Engineer: The target is an H-type lectin domain-containing protein from Alphaproteobacteria: MITIESHRLGMQQGSIVLFSDYQDGGAMWTGDGPRELRKLVSFPDTFIAKPMVHVALSMWDIDQKHNGRMDISAEMVTPEGFVIVFRTWGDTRVARVRADWIAMGACAHEDDWDIH

The starting design is a 94-residue minibinder: SLEEERELLENLYILLDAAADAVAEADRDHRKHIVRTMGKMMKRQGMPDEELHRGLRRLQALADAGASAEELQAAIQEMKDRVEELLPEVDAAS

The two are predicted to dock like this:
């Protein structure tokens, strides 16, 4: 459980199309086996401690003739940012995905800005 | 351990690669922010190699000076090349 003192909870969010491999002829659409894509998310405002992050697919376009295997996670979470990791494997063909993320955590308070 | 060193180097490569992609899609002000974010995240991982520290300082200076996406990507590529020089030694030992 992450605990935050009152009056210092910050929340940030974003939405990212991770790839458009049907359009671009990329490996998520044309390949097979293990495939992975990573995307750096840079927080517009830095947290003061490691935030909680949730990332999820908000849109996916896959070939219905193949198995639908998609895995998304947030890795290397820091106060400054994190890395979205999308994975697929086997015969899965993914044309395009969009991910949405939310970050929540301790942020600077007005009283803290004049400490130094 | 060799496994911890490999994981460190792989994480540094991941951050550099992701930053190179991000700067290609960003405007000038966002490129500065991306480089600073990547740099802080790399420092949290640990960078025992002095060439990587020098590379990061150079990259930050380029970003602060308003360097193009292409210039930043080239500087990032030099750092990726350094990580790749270090990885084969670890892989050969495993």

How does it sit?

Analyst: Its first helix lays Asn11, Ile14, Leu15 and Ala18 across target Arg38, Leu40 and Met76. On its second, Met41 nestles among target Leu40, Thr78, Gly81 and Phe82. Binder His33 and Thr37 hydrogen-bond to target Ser42, and binder Lys40 and Arg44 meet target Glu80. All structures and outcomes here are computed predictions, untested by experiment.

Engineer: With that as the reference, do Val23 to Ile, Arg44 to Tyr and Ala65 to Gly improve binding, or are they a liability?

Analyst: They're a predicted liability. Tyr44 still rests on target Thr78 and Pro79 but gives up arginine's salt bridge to target Glu80, and binder His33 loses a hydrogen bond to the target's Phe43 backbone. The other swaps lie off the interface, and the cause isn't isolated.

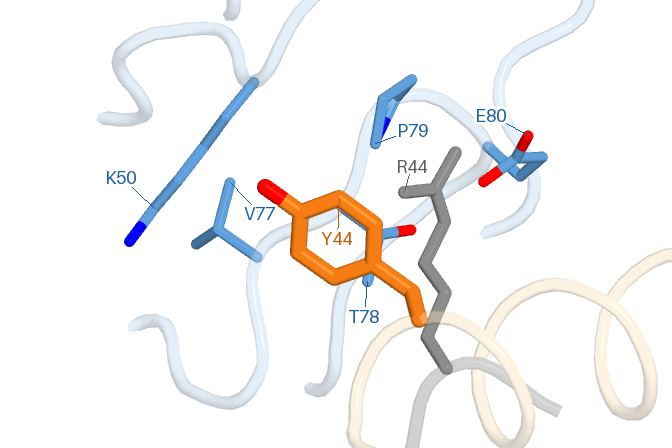
Arg44 to Tyr near target Thr78, Pro79 and Glu80, with the old side chain gray, the new one orange and target residues blue. In every panel, a dashed line is a polar contact in that particular model; the discussion ignores those that don't recur across predictions.

Engineer: Do Ile14 to Leu, Glu25 to Asp and Lys40 to His leave binding unchanged?

Analyst: No, predicted binding falls sharply. Leu14 keeps target Arg38 but loses Met76. Asp25 still only grazes target Lys39, and His40 still meets target Glu80, so the contacts hardly explain so large a drop.

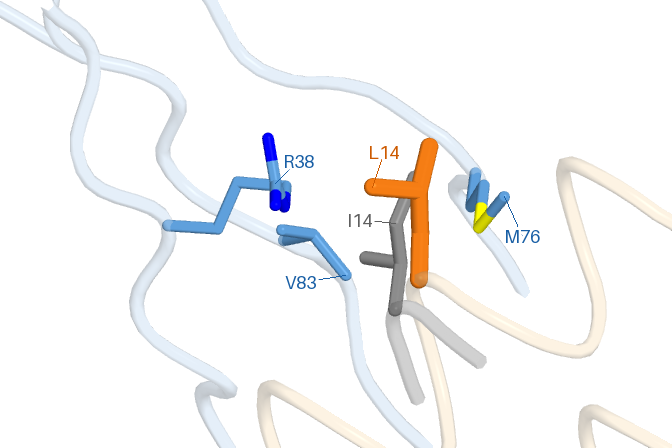
Ile14 to Leu beside target Arg38, Met76 and Val83.

Engineer: Give me a call on Ile14 to Asp, Thr37 to Lys and Gln45 to Trp: keep, cut, or indifferent?

Analyst: Cut; modelled binding is far worse, with no reliable placement of the binder. New charges at a hydrophobic contact and at the hydrogen bond to target Ser42 may be responsible.

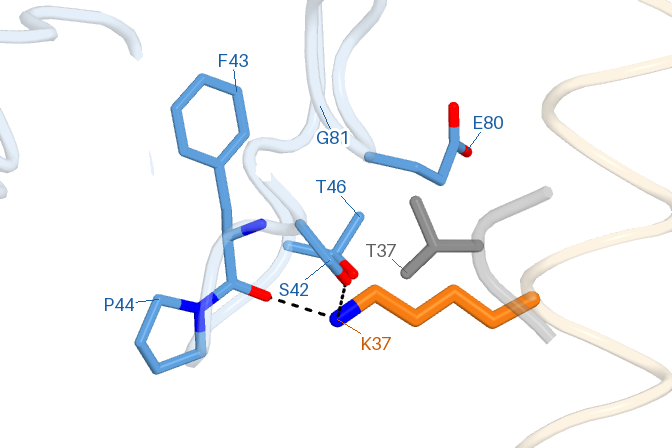
Thr37 to Lys near target Ser42, Phe43 and Glu80.

Engineer: Is the design with Thr37 to Ser, Met41 to Gln and Gln45 to Met an upgrade or a downgrade?

Analyst: A large predicted downgrade. Ser37 loses the hydrogen bond to target Ser42. Gln41 hydrogen-bonds to target Thr78 but leaves target Leu40, Gly81 and Phe82. Met45 settles against target Met76, apparently too little compensation.

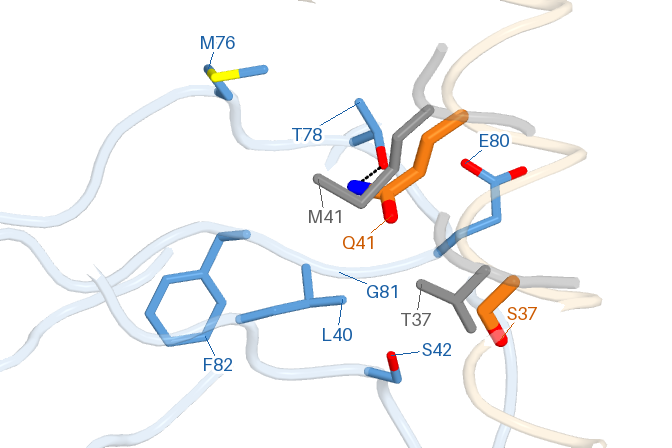
Met41 to Gln and Thr37 to Ser near target Leu40, Ser42 and Thr78.

Engineer: Do Thr37 to Gln, Met41 to Asp and Arg44 to Asp help binding, or hurt it?

Analyst: They're predicted to hurt badly, and no dependable binding arrangement emerges. The aspartates replace a hydrophobic contact and a salt bridge, and plausibly repel target Glu80.

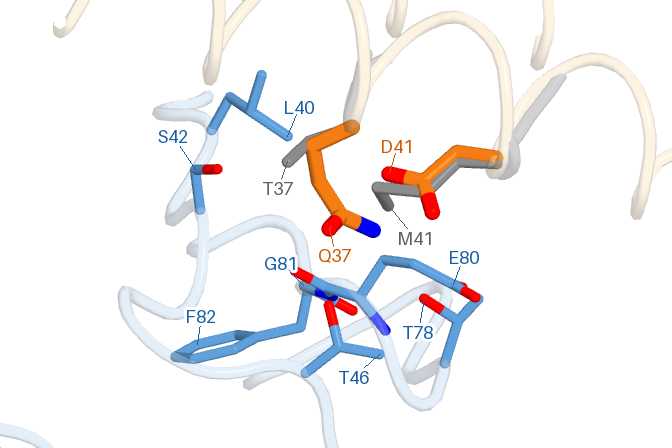
Met41 to Asp and Thr37 to Gln, laid onto the reference's pose near target Leu40, Ser42 and Glu80.

Engineer: Is binding unchanged by Leu15 to Ile, Ala18 to Val and Thr37 to Lys?

Analyst: No, computed binding goes down. Ile15 keeps target Met76, and Val18 reaches beyond target Leu40 to Arg38 and Val83. Lys37 trades the hydrogen bond with target Ser42 for one to the Phe43 backbone, which binder His33 loses. Binder Met41 also slips off target Phe82, suggesting that the long lysine unsettles its neighbors.

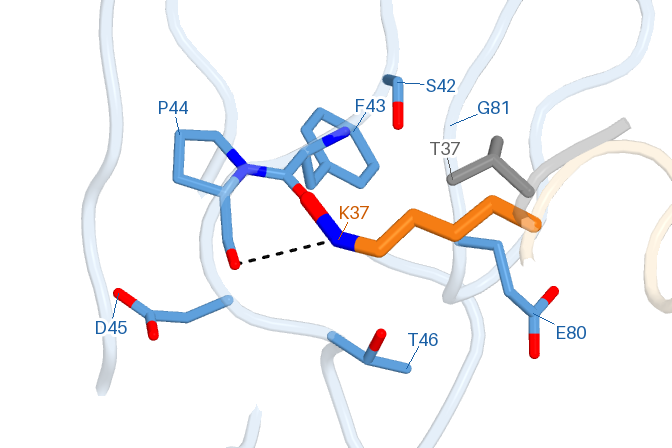
Thr37 to Lys beside target Ser42, Phe43 and Glu80.

Engineer: Keep or cut Ala20 to Ser, Arg44 to Tyr and Ala75 to Gln?

Analyst: Keep; predicted binding improves, and this becomes the reference. Tyr44 again holds target Thr78 and Pro79 without the salt bridge, while Ser20 and Gln75 make no lasting contact. Binder Asp17 gains a salt bridge to target Arg38, and binder Ile14 shifts from target Met76 to Val83. Since Tyr44 also appears in a losing design, the accompanying swaps probably matter indirectly.

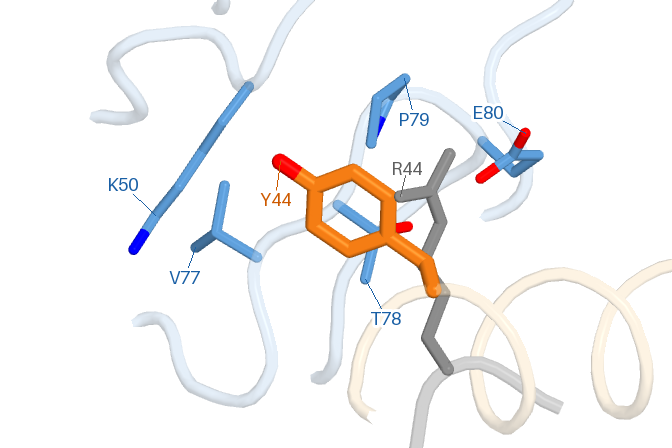
Arg44 to Tyr beside target Thr78, Pro79 and Glu80.

Engineer: Are Ala18 to Val, Met38 to Ala, Gln45 to Leu and Asp64 to Asn an upgrade or a downgrade?

Analyst: A predicted upgrade, and all carry into the new reference. Val18 puts more bulk against target Arg38, Leu40 and Val83, which alanine already touches in the previous reference. Leu45 keeps target Met76 and adds Thr78. Ala38 and Asn64 sit off the interface. Fuller hydrophobic packing may explain the gain, though no swap can take sole credit.

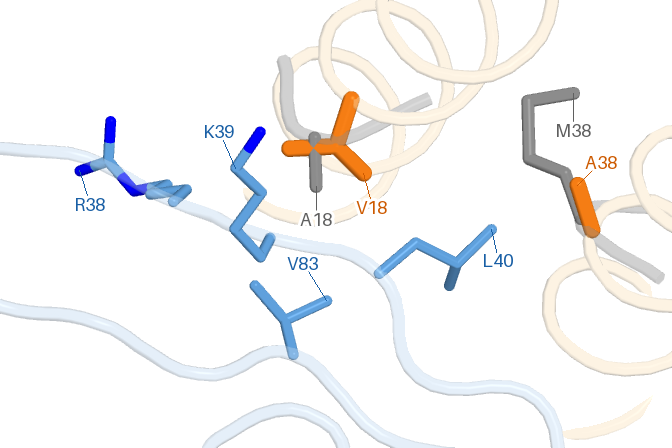
Ala18 to Val and Met38 to Ala, with target Arg38, Leu40 and Val83.

Engineer: Do Ile14 to Asp, Glu25 to Asp, Thr37 to Leu and Met41 to Ile improve binding, or are they a liability?

Analyst: A severe predicted liability. Asp14 gains a salt bridge to target Arg38 but loses Met76, and the shorter Asp25 drops the reference's salt bridge to target Lys39. Leu37's side chain cannot hydrogen-bond to target Ser42, and branched Ile41 retains only target Thr78.

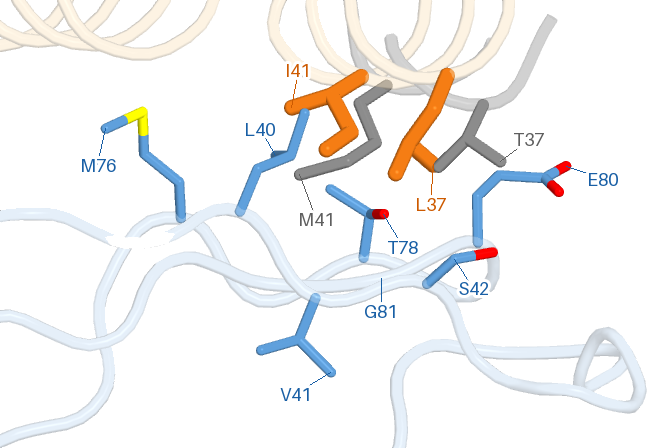
Met41 to Ile and Thr37 to Leu near target Leu40, Ser42 and Thr78.

Engineer: Do Ile14 to Val, Lys32 to Arg, Met47 to Ile and Gln60 to Thr leave binding unchanged?

Analyst: Yes, predicted binding is about the same, so the reference stays. Val14, branched like isoleucine, still covers target Arg38 and Met76. The rest make no persistent contact.

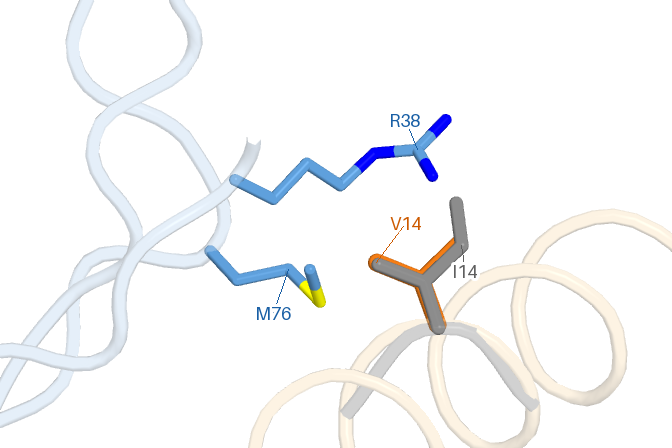
Ile14 to Val beside target Arg38 and Met76.

Engineer: Your call on Asp21 to Glu, Lys40 to Arg and Ala65 to Gly?

Analyst: Indifferent; modelled binding is essentially flat, and none is adopted. Glu21 just brushes target Arg38, and Gly65 is off the interface. Arg40 adds a salt bridge to target Glu80, perhaps worth little because water competes for those charges.

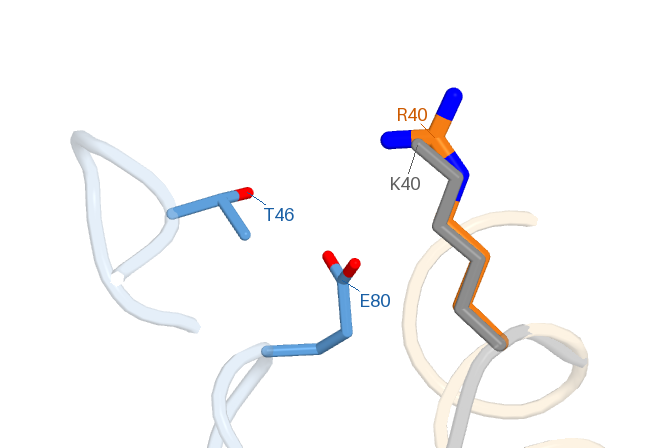
Lys40 to Arg near target Thr46 and Glu80.

Engineer: Upgrade or downgrade for Asn11 to Ile, Ile14 to Trp, Leu15 to Tyr and Leu45 to Val?

Analyst: A steep predicted downgrade. Ile11 keeps target Met76, Trp14 adds target Val83 and Val85, and Tyr15 hydrogen-bonds to the target's Met76 backbone. The shorter Val45 loses target Met76 and only skims Thr78. That loss, or crowding by the aromatic rings, may outweigh the new contacts.

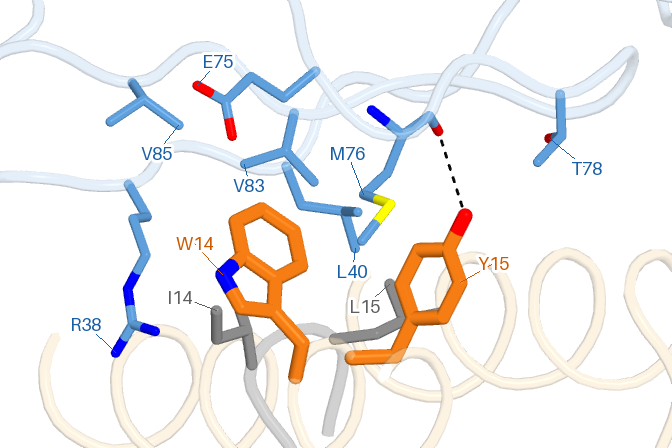
Ile14 to Trp and Leu15 to Tyr near target Arg38, Met76, Val83 and Val85.

Engineer: Do Ile14 to Leu, Glu25 to Asp, Tyr44 to Met and Leu45 to Phe help or hinder?

Analyst: They're expected to hinder binding greatly. Leu14, Met44 and Phe45 keep their predecessors' partners, but Asp25 loses the salt bridge to target Lys39, and binder Met41 leaves target Phe82. Leu14 and Asp25 also share an earlier large loss, which casts suspicion on that pair.

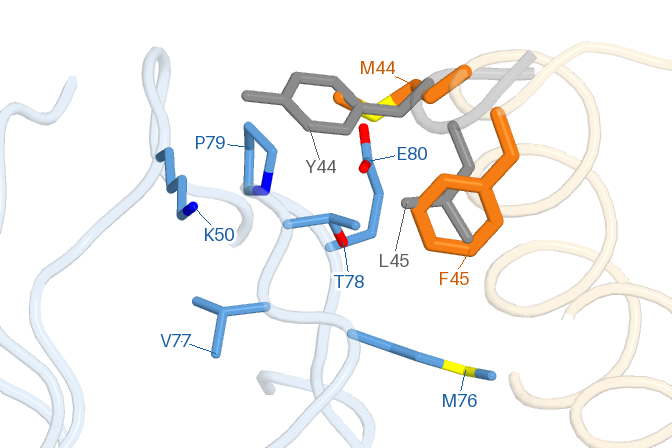
Tyr44 to Met and Leu45 to Phe beside target Met76, Thr78 and Pro79.

Engineer: Does binding stay level with Asn11 to Val, Lys40 to Asn, Met41 to Thr and Tyr44 to Ile?

Analyst: No, predicted binding plunges, and the binder's position becomes uncertain. The shorter side chains may fail to reach the target loop around Thr78 and Glu80.

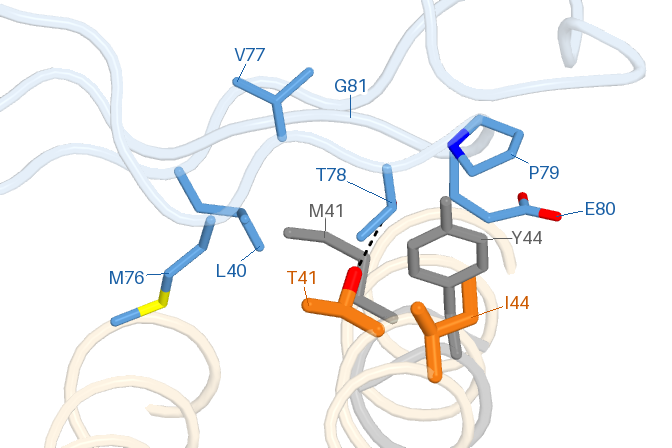
Met41 to Thr and Tyr44 to Ile, with target Leu40, Thr78 and Pro79.

Engineer: Keep, cut, or indifferent on Asn11 to Phe, Lys40 to Leu and Met41 to Phe?

Analyst: Cut; computed binding is much worse, with no trustworthy arrangement to read contacts from. Extra hydrophobicity apparently isn't enough, and a rigid ring may not fit where flexible Met41 does.

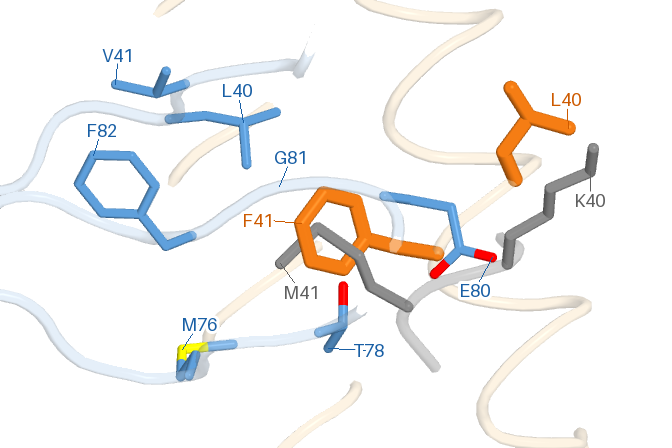
Met41 to Phe and Lys40 to Leu, with target Leu40, Glu80 and Phe82.

Engineer: Are Leu15 to Met, Thr37 to Tyr, Met41 to Thr and Tyr44 to Ile an upgrade or a downgrade?

Analyst: A major predicted downgrade. Tyr37 takes over methionine's patch, including target Leu40 and Phe82, and abandons target Ser42. Thr41 and Ile44 scarcely reach target Thr78, and Met15 stays peripheral. The binder shifts, and its Asn11, Ile14 and Leu45 all come off target Met76.

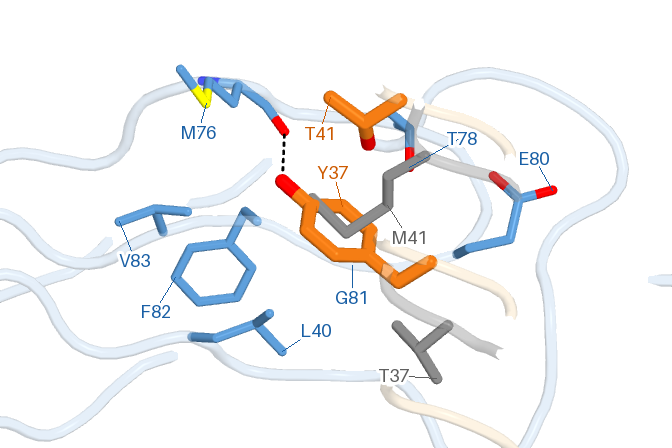
Thr37 to Tyr and Met41 to Thr near target Leu40, Thr78 and Phe82.

Engineer: Do Asp21 to Glu, Ile34 to Val and Met47 to Ile improve binding, or are they a liability?

Analyst: Neither; they're predicted to be roughly neutral, and the reference stands. Glu21 grazes target Arg38, Val34 brushes target Leu40 as isoleucine does, and Ile47 stays off the interface.

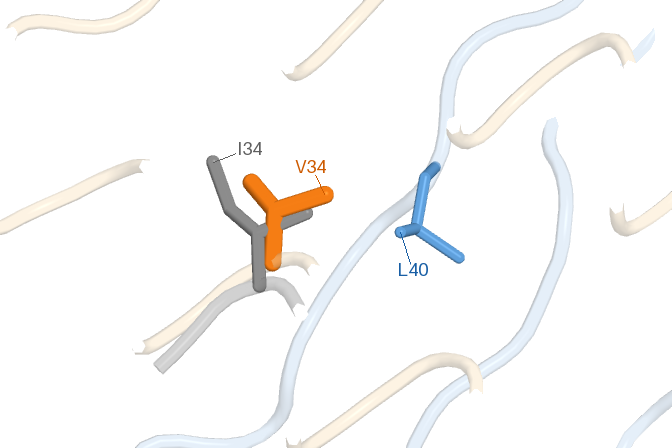
Ile34 to Val beside target Leu40.

Engineer: Do Asn11 to Glu, Leu15 to Ala, Glu25 to Tyr and Met41 to Leu leave binding unchanged?

Analyst: No, modelled binding drops heavily, and the binder finds no convincing seat. Tyr25 cannot form the salt bridge to target Lys39, and Leu41 may lack methionine's reach, but the effects can't be separated.

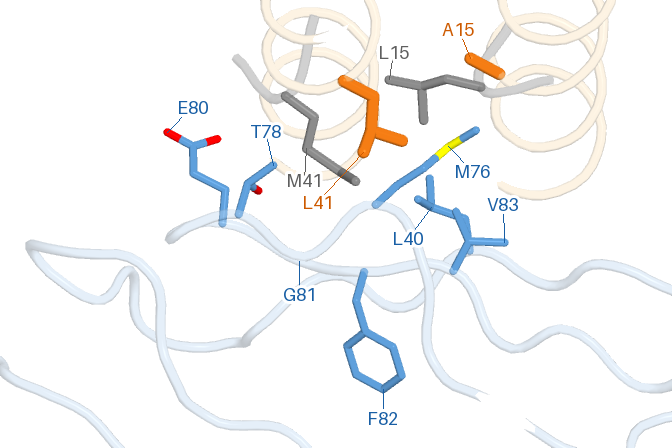
Met41 to Leu and Leu15 to Ala, with target Leu40, Met76 and Phe82.

Engineer: Which design comes out best?

Analyst: The one combining Ala18 to Val, Ala20 to Ser, Met38 to Ala, Arg44 to Tyr, Gln45 to Leu, Asp64 to Asn and Ala75 to Gln. It is predicted to bind far better than the start, with a confidently modelled interface: SLEEERELLENLYILLDVASDAVAEADRDHRKHIVRTAGKMMKYLGMPDEELHRGLRRLQALANAGASAEELQAQIQEMKDRVEELLPEVDAAS

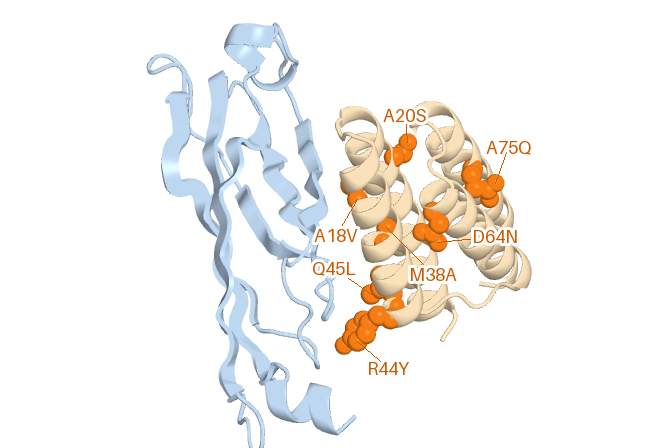
The final complex, with the target pale blue, the binder pale orange and side chains that differ from the start as orange spheres.

Engineer: What does this target want from a binder?

Analyst: The predictions favor flexible, hydrophobic Met41 against target Leu40, Thr78, Gly81 and Phe82, with small, polar Thr37 hydrogen-bonding to target Ser42. Every design replacing either fares worse, though always with other swaps present.

Around these, they favor compact hydrophobic side chains: Ile or Val at binder position 14 on target Arg38 and Met76, binder Val18 on target Leu40 and Val83, and binder Leu45 on target Met76 and Thr78. Binder Tyr44 covers target Pro79, binder Glu25 has the length to reach target Lys39, and Lys or Arg at binder position 40 suits target Glu80.

They disfavor designs that put charges on the hydrophobic patch, acids near target Glu80, or bulky rings at binder positions 14, 37 and 41, even when new contacts appear.